Q: The target is pyridoxamine 5-phosphate oxidase from Microbacteriaceae.

Target sequence: MNAAIRAASPDTSVLTGPDCWELLRGADLARLAVVTPDGADILPVNYVVDAETLVFRTAPGQKLRELTAEPRVALEVDGVMGSMRWSVVVRGVAHRLDRDDEIEASGVLALVPANPAPKHNFVRVEPGRVSGRRFPTQR

Starting nanobody, numbered sequentially: DVQLVESGGGLVQPGGSLRLSCAASESNSSKYIKAWYRQGPGEQRELVAVISSSGKGYYADSVKGRFTISRDNAKNMVYLLMSNLRPEDTAVYYCNRFDGEPWGQGTQVTVSS

This is the structural model for those sequences.
Amino acid sequence: MNAAIRAASPDTSVLTGPDCWELLRGADLARLAVVTPDGADILPVNYVVDAETLVFRTAPGQKLRELTAEPRVALEVDGVMGSMRWSVVVRGVAHRLDRDDEIEASGVLALVPANPAPKHNFVRVEPGRVSGRRFPTQR
Amino acid sequence: DVQLVESGGGLVQPGGSLRLSCAASESNSSKYIKAWYRQGPGEQRELVAVISSSGKGYYADSVKGRFTISRDNAKNMVYLLMSNLRPEDTAVYYCNRFDGEPWGQGTQVTVSS
């Protein structure tokens, strides 16, 4: 949805990179898109922003194995600000954080108290492409 | 194999306090994120508190404000100070590296009048 579509939807605007990251830092829920042997899958994840990366937790098992096998992912985050809706998509490469110093430095431990499960894995998404749009909330 | 030895459990009345200890014998223990977990009768094990290598604590909502996790890196010790104990805190308490295995024997805490 860009300049050509703007003629049909004149209030839509493209967000700058810095605007995207500011919106990402102000939110806490993403939709993670992954590629699995059975096709695409999408799931909600809580995340933190560390510099210009996103870090989230996942349970051990199949989901972590799928990310290891195909690390190219996308995350979508959206929200409402006044009369405007926004959406940011981060396309990037996921990798597991293995070292405790990486985990601590990322800030992701703040997500742990909300989930008392005994096992956690932490995944960082290194962005390759970040894009965002802002548009009116009404039809 | 990492050996973690929990101690300090016991029987206390509601409102009482206990301090649990966790002794770790692994090399570089001070570099690891550590955690306390608990498992009540018929329940799944749950995370209680986490401590970073630098000593910052994070707490489950059910214990926030009542429990304090701490560590002494020189002694390779991790502690859980439990205050204002309630019957629902009754459980076997385990110490481990964050997401670590295997589990030790744990230490029983029983809160009963």
């Amino acid at each position: 949805m860009n300049a050509a579509i703007r003629a049909a939807s004149p209030d839509t605007s493209v967000l700058t990179g810095p605007d995207c990251w500011e919106l990402l830092r102000g939110a806490d829920l993403a939709r993670l898109a992954v590629v699995t042997p059975d096709g695409a899958d999408i799931l909600p994840v809580n995340y933190v922003v560390d510099a210009e990366t996103l870090v989230f937790r996942t349970a051990p098992g199949q989901k972590l194995r799928e990310l290891t096998a195909e690390p190219r992912v996308a995350l979508e985050v959206d929200g409402v600000m006044g009369s405007m809706r926004w959406s940011v998509v981060v396309r990037g490469v996921a990798h597991r954080l293995d070292r405790d110093d990486e985990i601590e430095a990322s800030g992701v431990l703040a997500l742990v108290p909300a989930n008392p499960a005994p096992k956690h894995n932490f995944v960082r998404v290194e962005p390759g492409r970040v894009s965002g749009r802002r548009f009116p909330t009404q039809r | 194999d990492v050996q973690l030895v929990e101690s300090g459990g016991g029987l206390v009345q509601p409102g009482g306090s206990l301090r649990l200890s966790c002794a770790a014998s692994e090399s570089n223990s001070s570099k690891y994120i550590k955690a306390w977990y608990r498992q009540g009768p018929g329940e799944q094990r749950e995370l209680v508190a986490v401590i970073s290598s630098s000593g910052k604590g994070y707490y489950a909502d059910s214990v926030k404000g009542r429990f304090t996790i701490s560590r002494d890196n020189a002694k390779n010790m991790v502690y859980l100070l439990m205050s204002n104990l309630r019957p629902e805190d009754t459980a076997v308490y385990y110490c481990n590296r964050f997401d670590g295995e295997p589990w030790g024997q744990g230490t029983q805490v029983t809160v009963s009048s």

A: All structures and binding effects here are predictions, and none has been measured.

Q: The first trial combines I33->E in CDR1 with F98->V in CDR3. Is binding predicted to be lost?

A: Yes, it declines sharply, with no reliable pose. I33 originally packs against target D100, I103, E104 and L109, and F98 against target L109, V112, H120 and F122. Glutamate brings negative charge near two acids, while valine removes a broad ring. Either could be responsible.

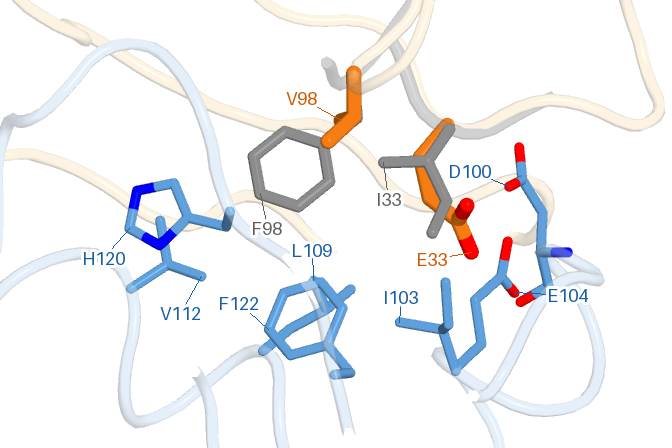
I33->E and F98->V overlaid on the earlier pose near target D100, E104, L109 and F122, with old side chains gray, new ones orange and target residues blue. Dashes in these pictures mark polar contacts in a single prediction; the description keeps to bonds found in a majority of the models.

Q: Indicate whether Y58->R in CDR2 with F98->L raises, lowers or preserves predicted binding.

A: It lowers it greatly, leaving the placement uncertain. Y58 rests on target L109 and A110, a nonpolar surface that probably suits a ring better than a charge. Leucine keeps position 98 hydrophobic but lacks phenylalanine's flat face. The two effects can't be separated here.

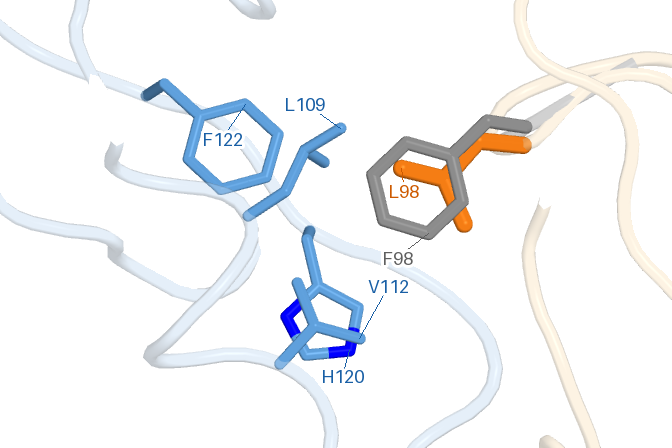
F98->L overlaid on the earlier pose beside target L109, V112, H120 and F122.

Q: Does Y59->F in CDR2 with F98->Y favour binding in the model, or disfavour it?

A: It strongly disfavours it, and no dependable pose emerges. Y59, which only grazes target P113, loses a hydroxyl, while F98 gains one. That polar group may be awkward near target L109 and F122, though either mutation could matter.

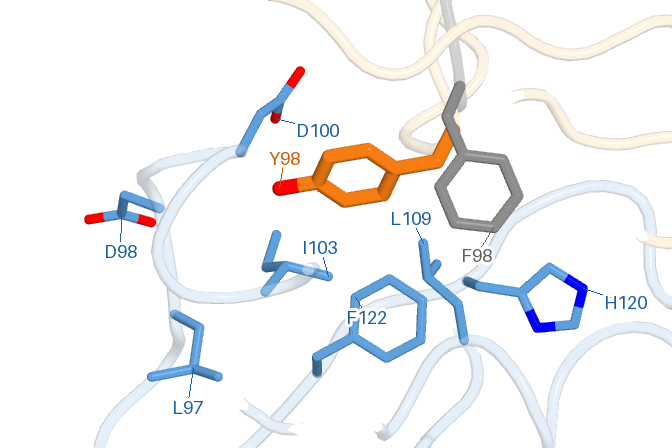
F98->Y among target I103, L109, H120 and F122.

Q: What verdict would you give Y59->L alone?

A: Unfavourable; predicted binding goes far down, and the pose becomes unreliable. Losing a faint touch on target P113 doesn't explain that. The tyrosine may support the nanobody's own structure in this design.

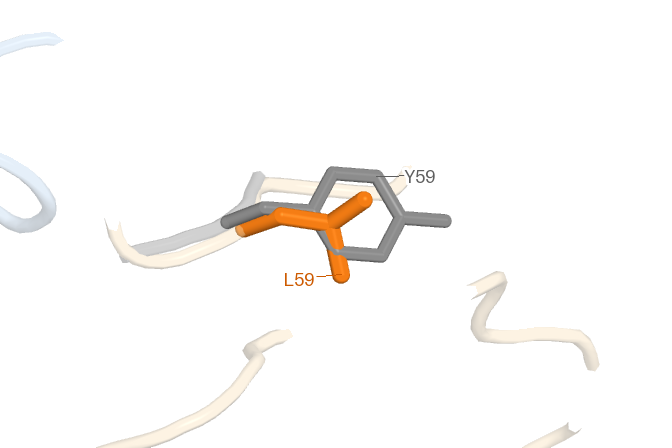
Y59->L overlaid on the earlier pose, with no target residue close enough to draw.

Q: Can Y32->H in CDR1 out-bind the starting nanobody in the prediction?

A: Yes, by a wide margin, and it becomes the working design. Both tyrosine and the smaller histidine merely brush target D100, so the contacts don't account for the gain. An effect on the loop's shape is possible.

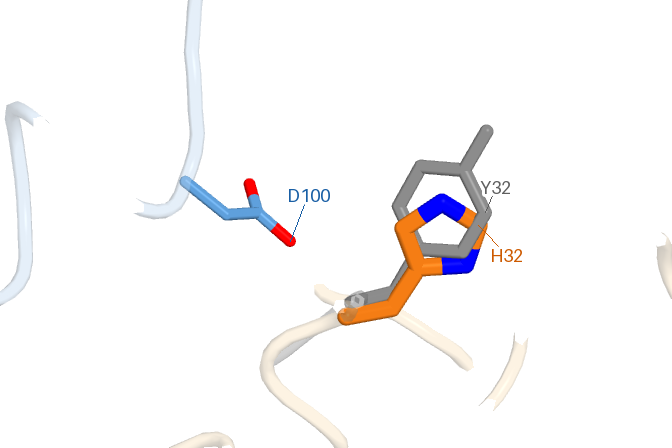
Y32->H beside target D100.

Q: With H32 in place, is predicted binding lost with D99->N in CDR3?

A: No, it's gained, and N99 is carried forward. In the working design, D99 hardly reaches target K119. N99 hydrogen-bonds to K119 through its backbone and also bonds to the backbone of target H120. Binder R97 gains a salt bridge with target D100 as well. A neutral amide can donate hydrogen bonds that aspartate cannot, which may help seat the loop.

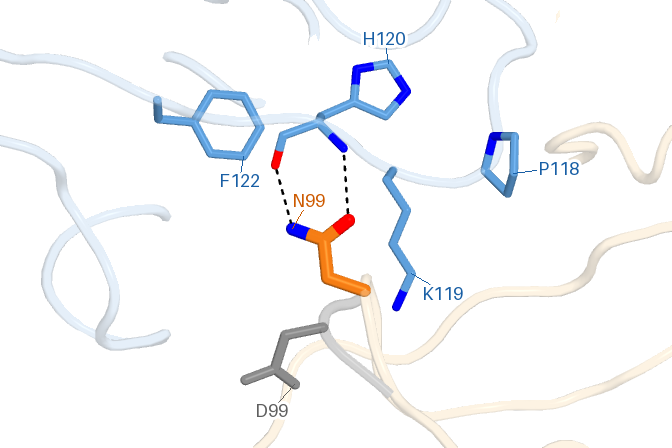
D99->N near target P118, K119, H120 and F122.

Q: Indicate whether S52->Q in CDR2 with R97->K in CDR3 raises, lowers or preserves modelled binding.

A: It roughly preserves it, so the working design stays. Glutamine keeps serine's packing on target E104 and also reaches target L109. Lysine, though still positive, loses the salt bridge to target D100. These changes may offset each other, or both may matter little.

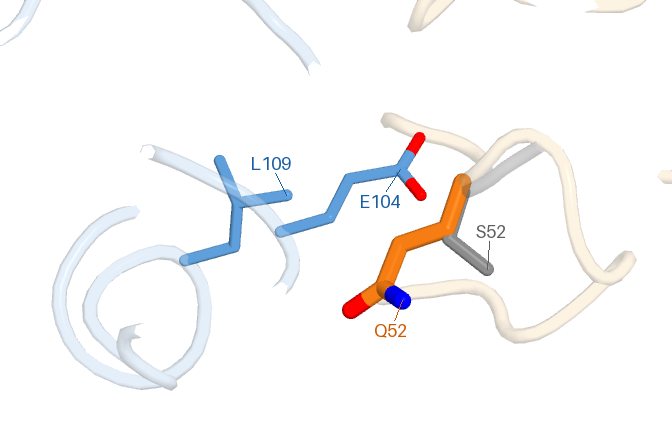
S52->Q beside target E104 and L109.

Q: Is H32->R expected to favour binding or disfavour it?

A: Neither, it seems, and H32 stays. Arginine could in principle pair with target D100, but it only skims it, as histidine does. Binder R97 also loses its salt bridge to D100 without an overall cost, suggesting that the bridge is dispensable.

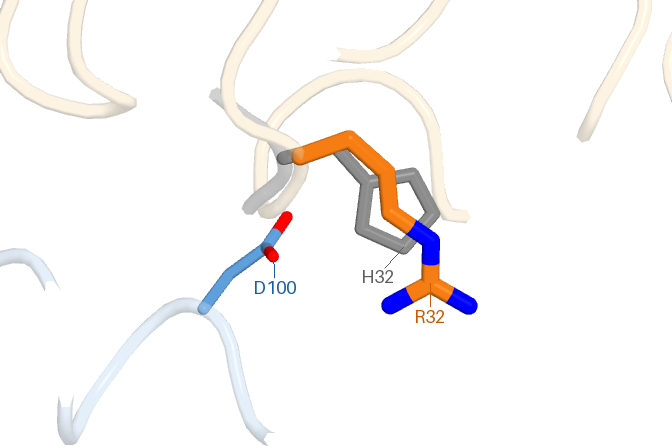
H32->R near target D100.

Q: What is your verdict on S53->N in CDR2?

A: Unfavourable; predicted binding goes down. S53 hydrogen-bonds to target E104 through both backbone and side chain, whereas asparagine keeps only the backbone bond. Binder S52 and S54 gain bonds to E104, but binder I33 loses its packing on target E104 and L109. The lost packing may outweigh the new polar contacts.

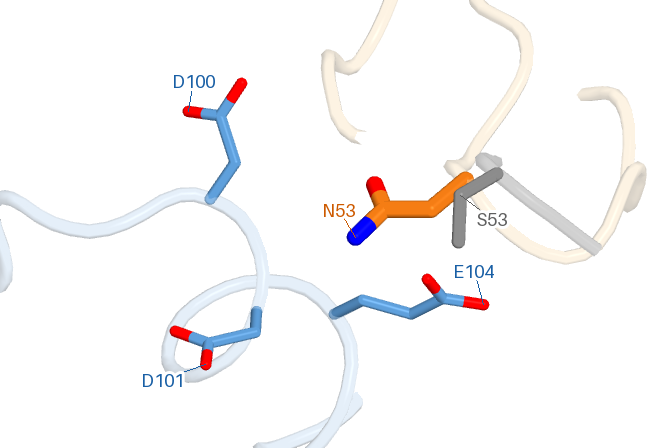
S53->N beside target D100, D101 and E104.

Q: Can S52->T out-bind the working design in the model?

A: No, it ties, and serine stays. Threonine packs on target E104 just as serine does. It retains the hydroxyl, and its extra methyl apparently finds nothing useful to do.

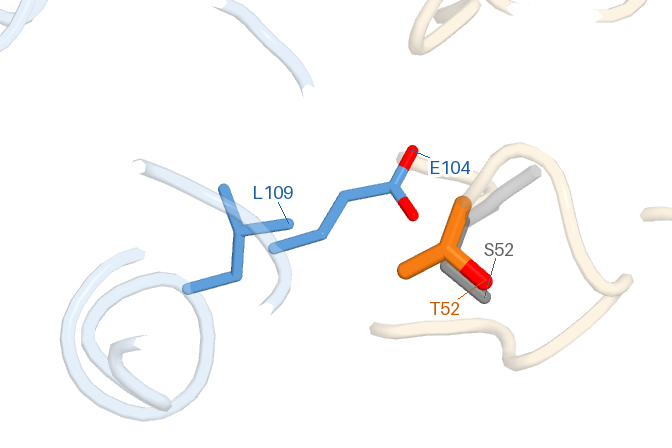
S52->T near target E104 and L109.

Q: Is binding predicted to be lost when S52->T is paired with Y58->W?

A: Yes, it declines steeply, and no convincing pose remains. Since S52->T alone is neutral, tryptophan is the likely cause. Y58 in the working design lies against target L109, A110 and P113, where a larger double ring may not fit.

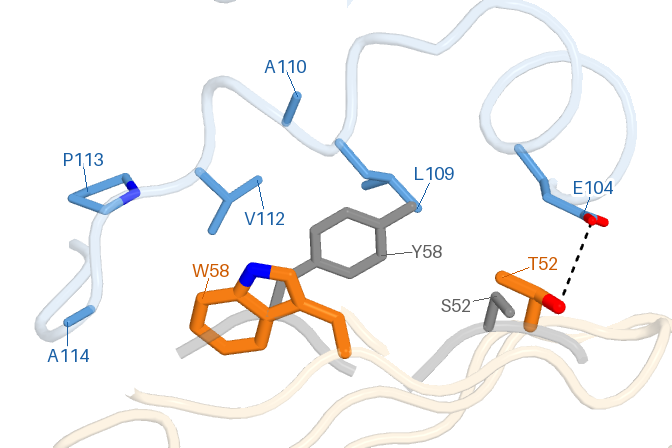
S52->T and Y58->W near target E104, L109, A110 and P113.

Q: Indicate whether R97->G raises, lowers or preserves expected binding.

A: It lowers it. The salt bridge to target D100 disappears, along with binder N99's bonds to target K119 and H120 and binder E101's salt bridge to K119. New contacts from binder V50 to target V112 and from N99 to D100 don't compensate. Because other variants lose R97's bridge harmlessly, a likelier cause is that flexible glycine unsettles CDR3.

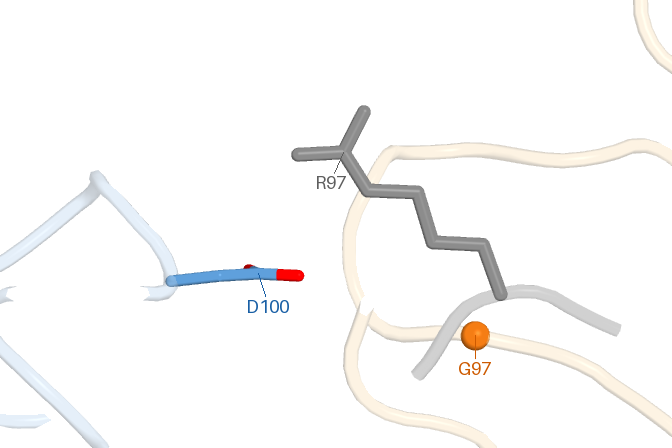
R97->G beside target D100.

Q: Does Y58->R alone favour predicted binding or disfavour it?

A: It disfavours it heavily, with no trustworthy pose. This isolates a mutation previously paired with F98->L. Target L109, A110 and P113 offer tyrosine a nonpolar surface but offer arginine no charged partner. Together with the tryptophan result, this suggests that both size and chemistry matter.

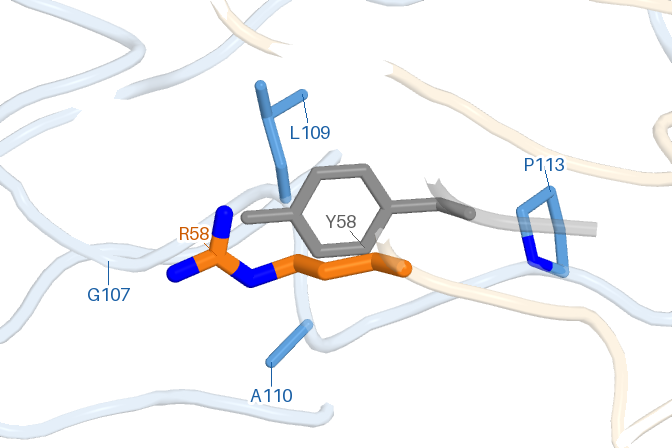
Y58->R near target G107, L109, A110 and P113.

Q: What verdict would you give S53->M with Y59->L?

A: Favourable; predicted binding goes up, and both join the working design. Methionine gives up serine's side-chain bond to target E104, keeps the backbone bond, and packs along target D100, D101 and E104. Binder S52 and S54 gain bonds to E104, while binder I33 stops packing on it. L59, like tyrosine, just grazes target P113.

S53->N produces those same new bonds yet fares worse, so methionine's packing and I33's retained contact with target L109 may be the difference. Still, neither mutation is isolated in this background, and the contacts don't explain why Y59->L, so damaging in the starting design, is compatible here.

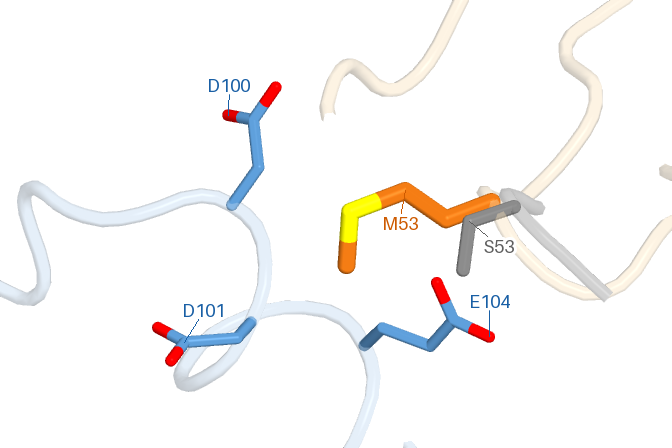
S53->M beside target D100, D101 and E104.

Q: Can S52->V with Y58->W out-bind this working design in the prediction?

A: No, it falls far short, without a credible pose. Valine lacks the hydroxyl that S52 now offers target E104, and tryptophan again may crowd target L109, A110 and P113. Both W58 variants fare badly, so valine's share is unclear.

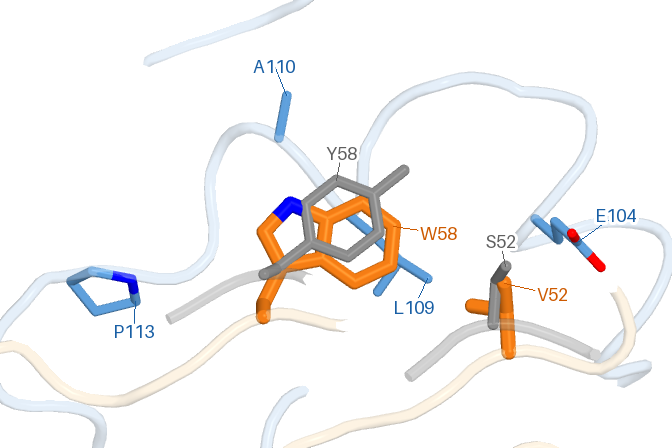
S52->V and Y58->W near target E104, L109, A110 and P113.

Q: Is modelled binding lost with R97->I and F98->A?

A: Yes, it drops markedly, and neither new residue holds a steady contact. Isoleucine cannot pair with target D100, alanine abandons the packing on target L109, H120 and F122, and binder N99 loses its backbone bond to target K119. The missing ring is a plausible cause, though it isn't tested alone.

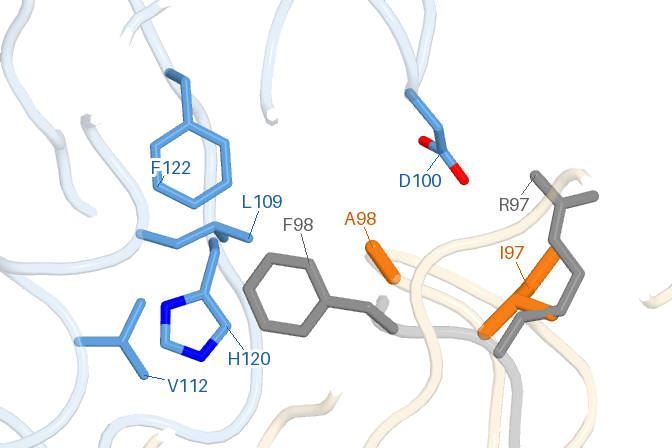
R97->I and F98->A near target D100, L109, H120 and F122.

Q: Which design comes out best overall?

A: The one carrying Y32->H, D99->N, S53->M and Y59->L. It is predicted to bind far better than the start, with a confidently modelled interface.

Its sequence: DVQLVESGGGLVQPGGSLRLSCAASESNSSKHIKAWYRQGPGEQRELVAVISMSGKGYLADSVKGRFTISRDNAKNMVYLLMSNLRPEDTAVYYCNRFNGEPWGQGTQVTVSS

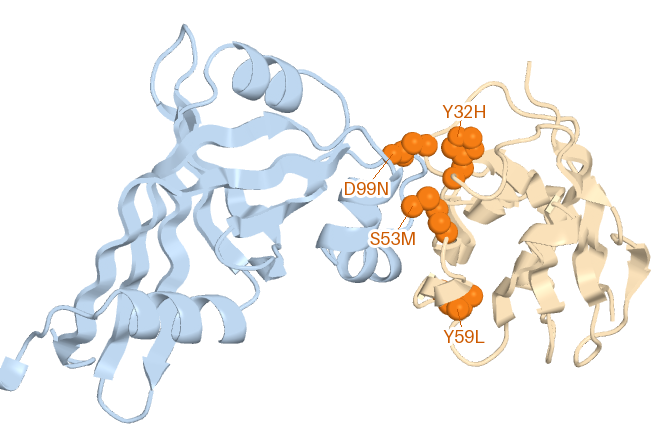
The final complex, with the target pale blue, the binder pale orange and side chains that differ from the start as orange spheres.

Q: What does this target want from a binder?

A: The predictions favour nonpolar packing around target L109, supplied by binder I33, V50, Y58 and F98. Framework Y37 covers target P118, and framework L47 covers target V112 and P116. Tyrosine is preferred at 58. Phenylalanine looks safest at 98, although every replacement there comes with another mutation.

Around that core, the predictions favour binder S52 and S54 hydrogen-bonding to target E104, with M53 lying along the acidic helix. In CDR3, they favour neutral N99 against target K119 and H120, with binder E101 pairing with K119. Histidine or arginine suits binder position 32, for reasons the contacts leave open.

They argue against arginine or tryptophan at binder position 58, asparagine at 53, glycine at 97 and, less certainly, an acid at 33. Leucine at 59 depends on its background, and extra hydrogen bonds alone don't ensure better predicted binding.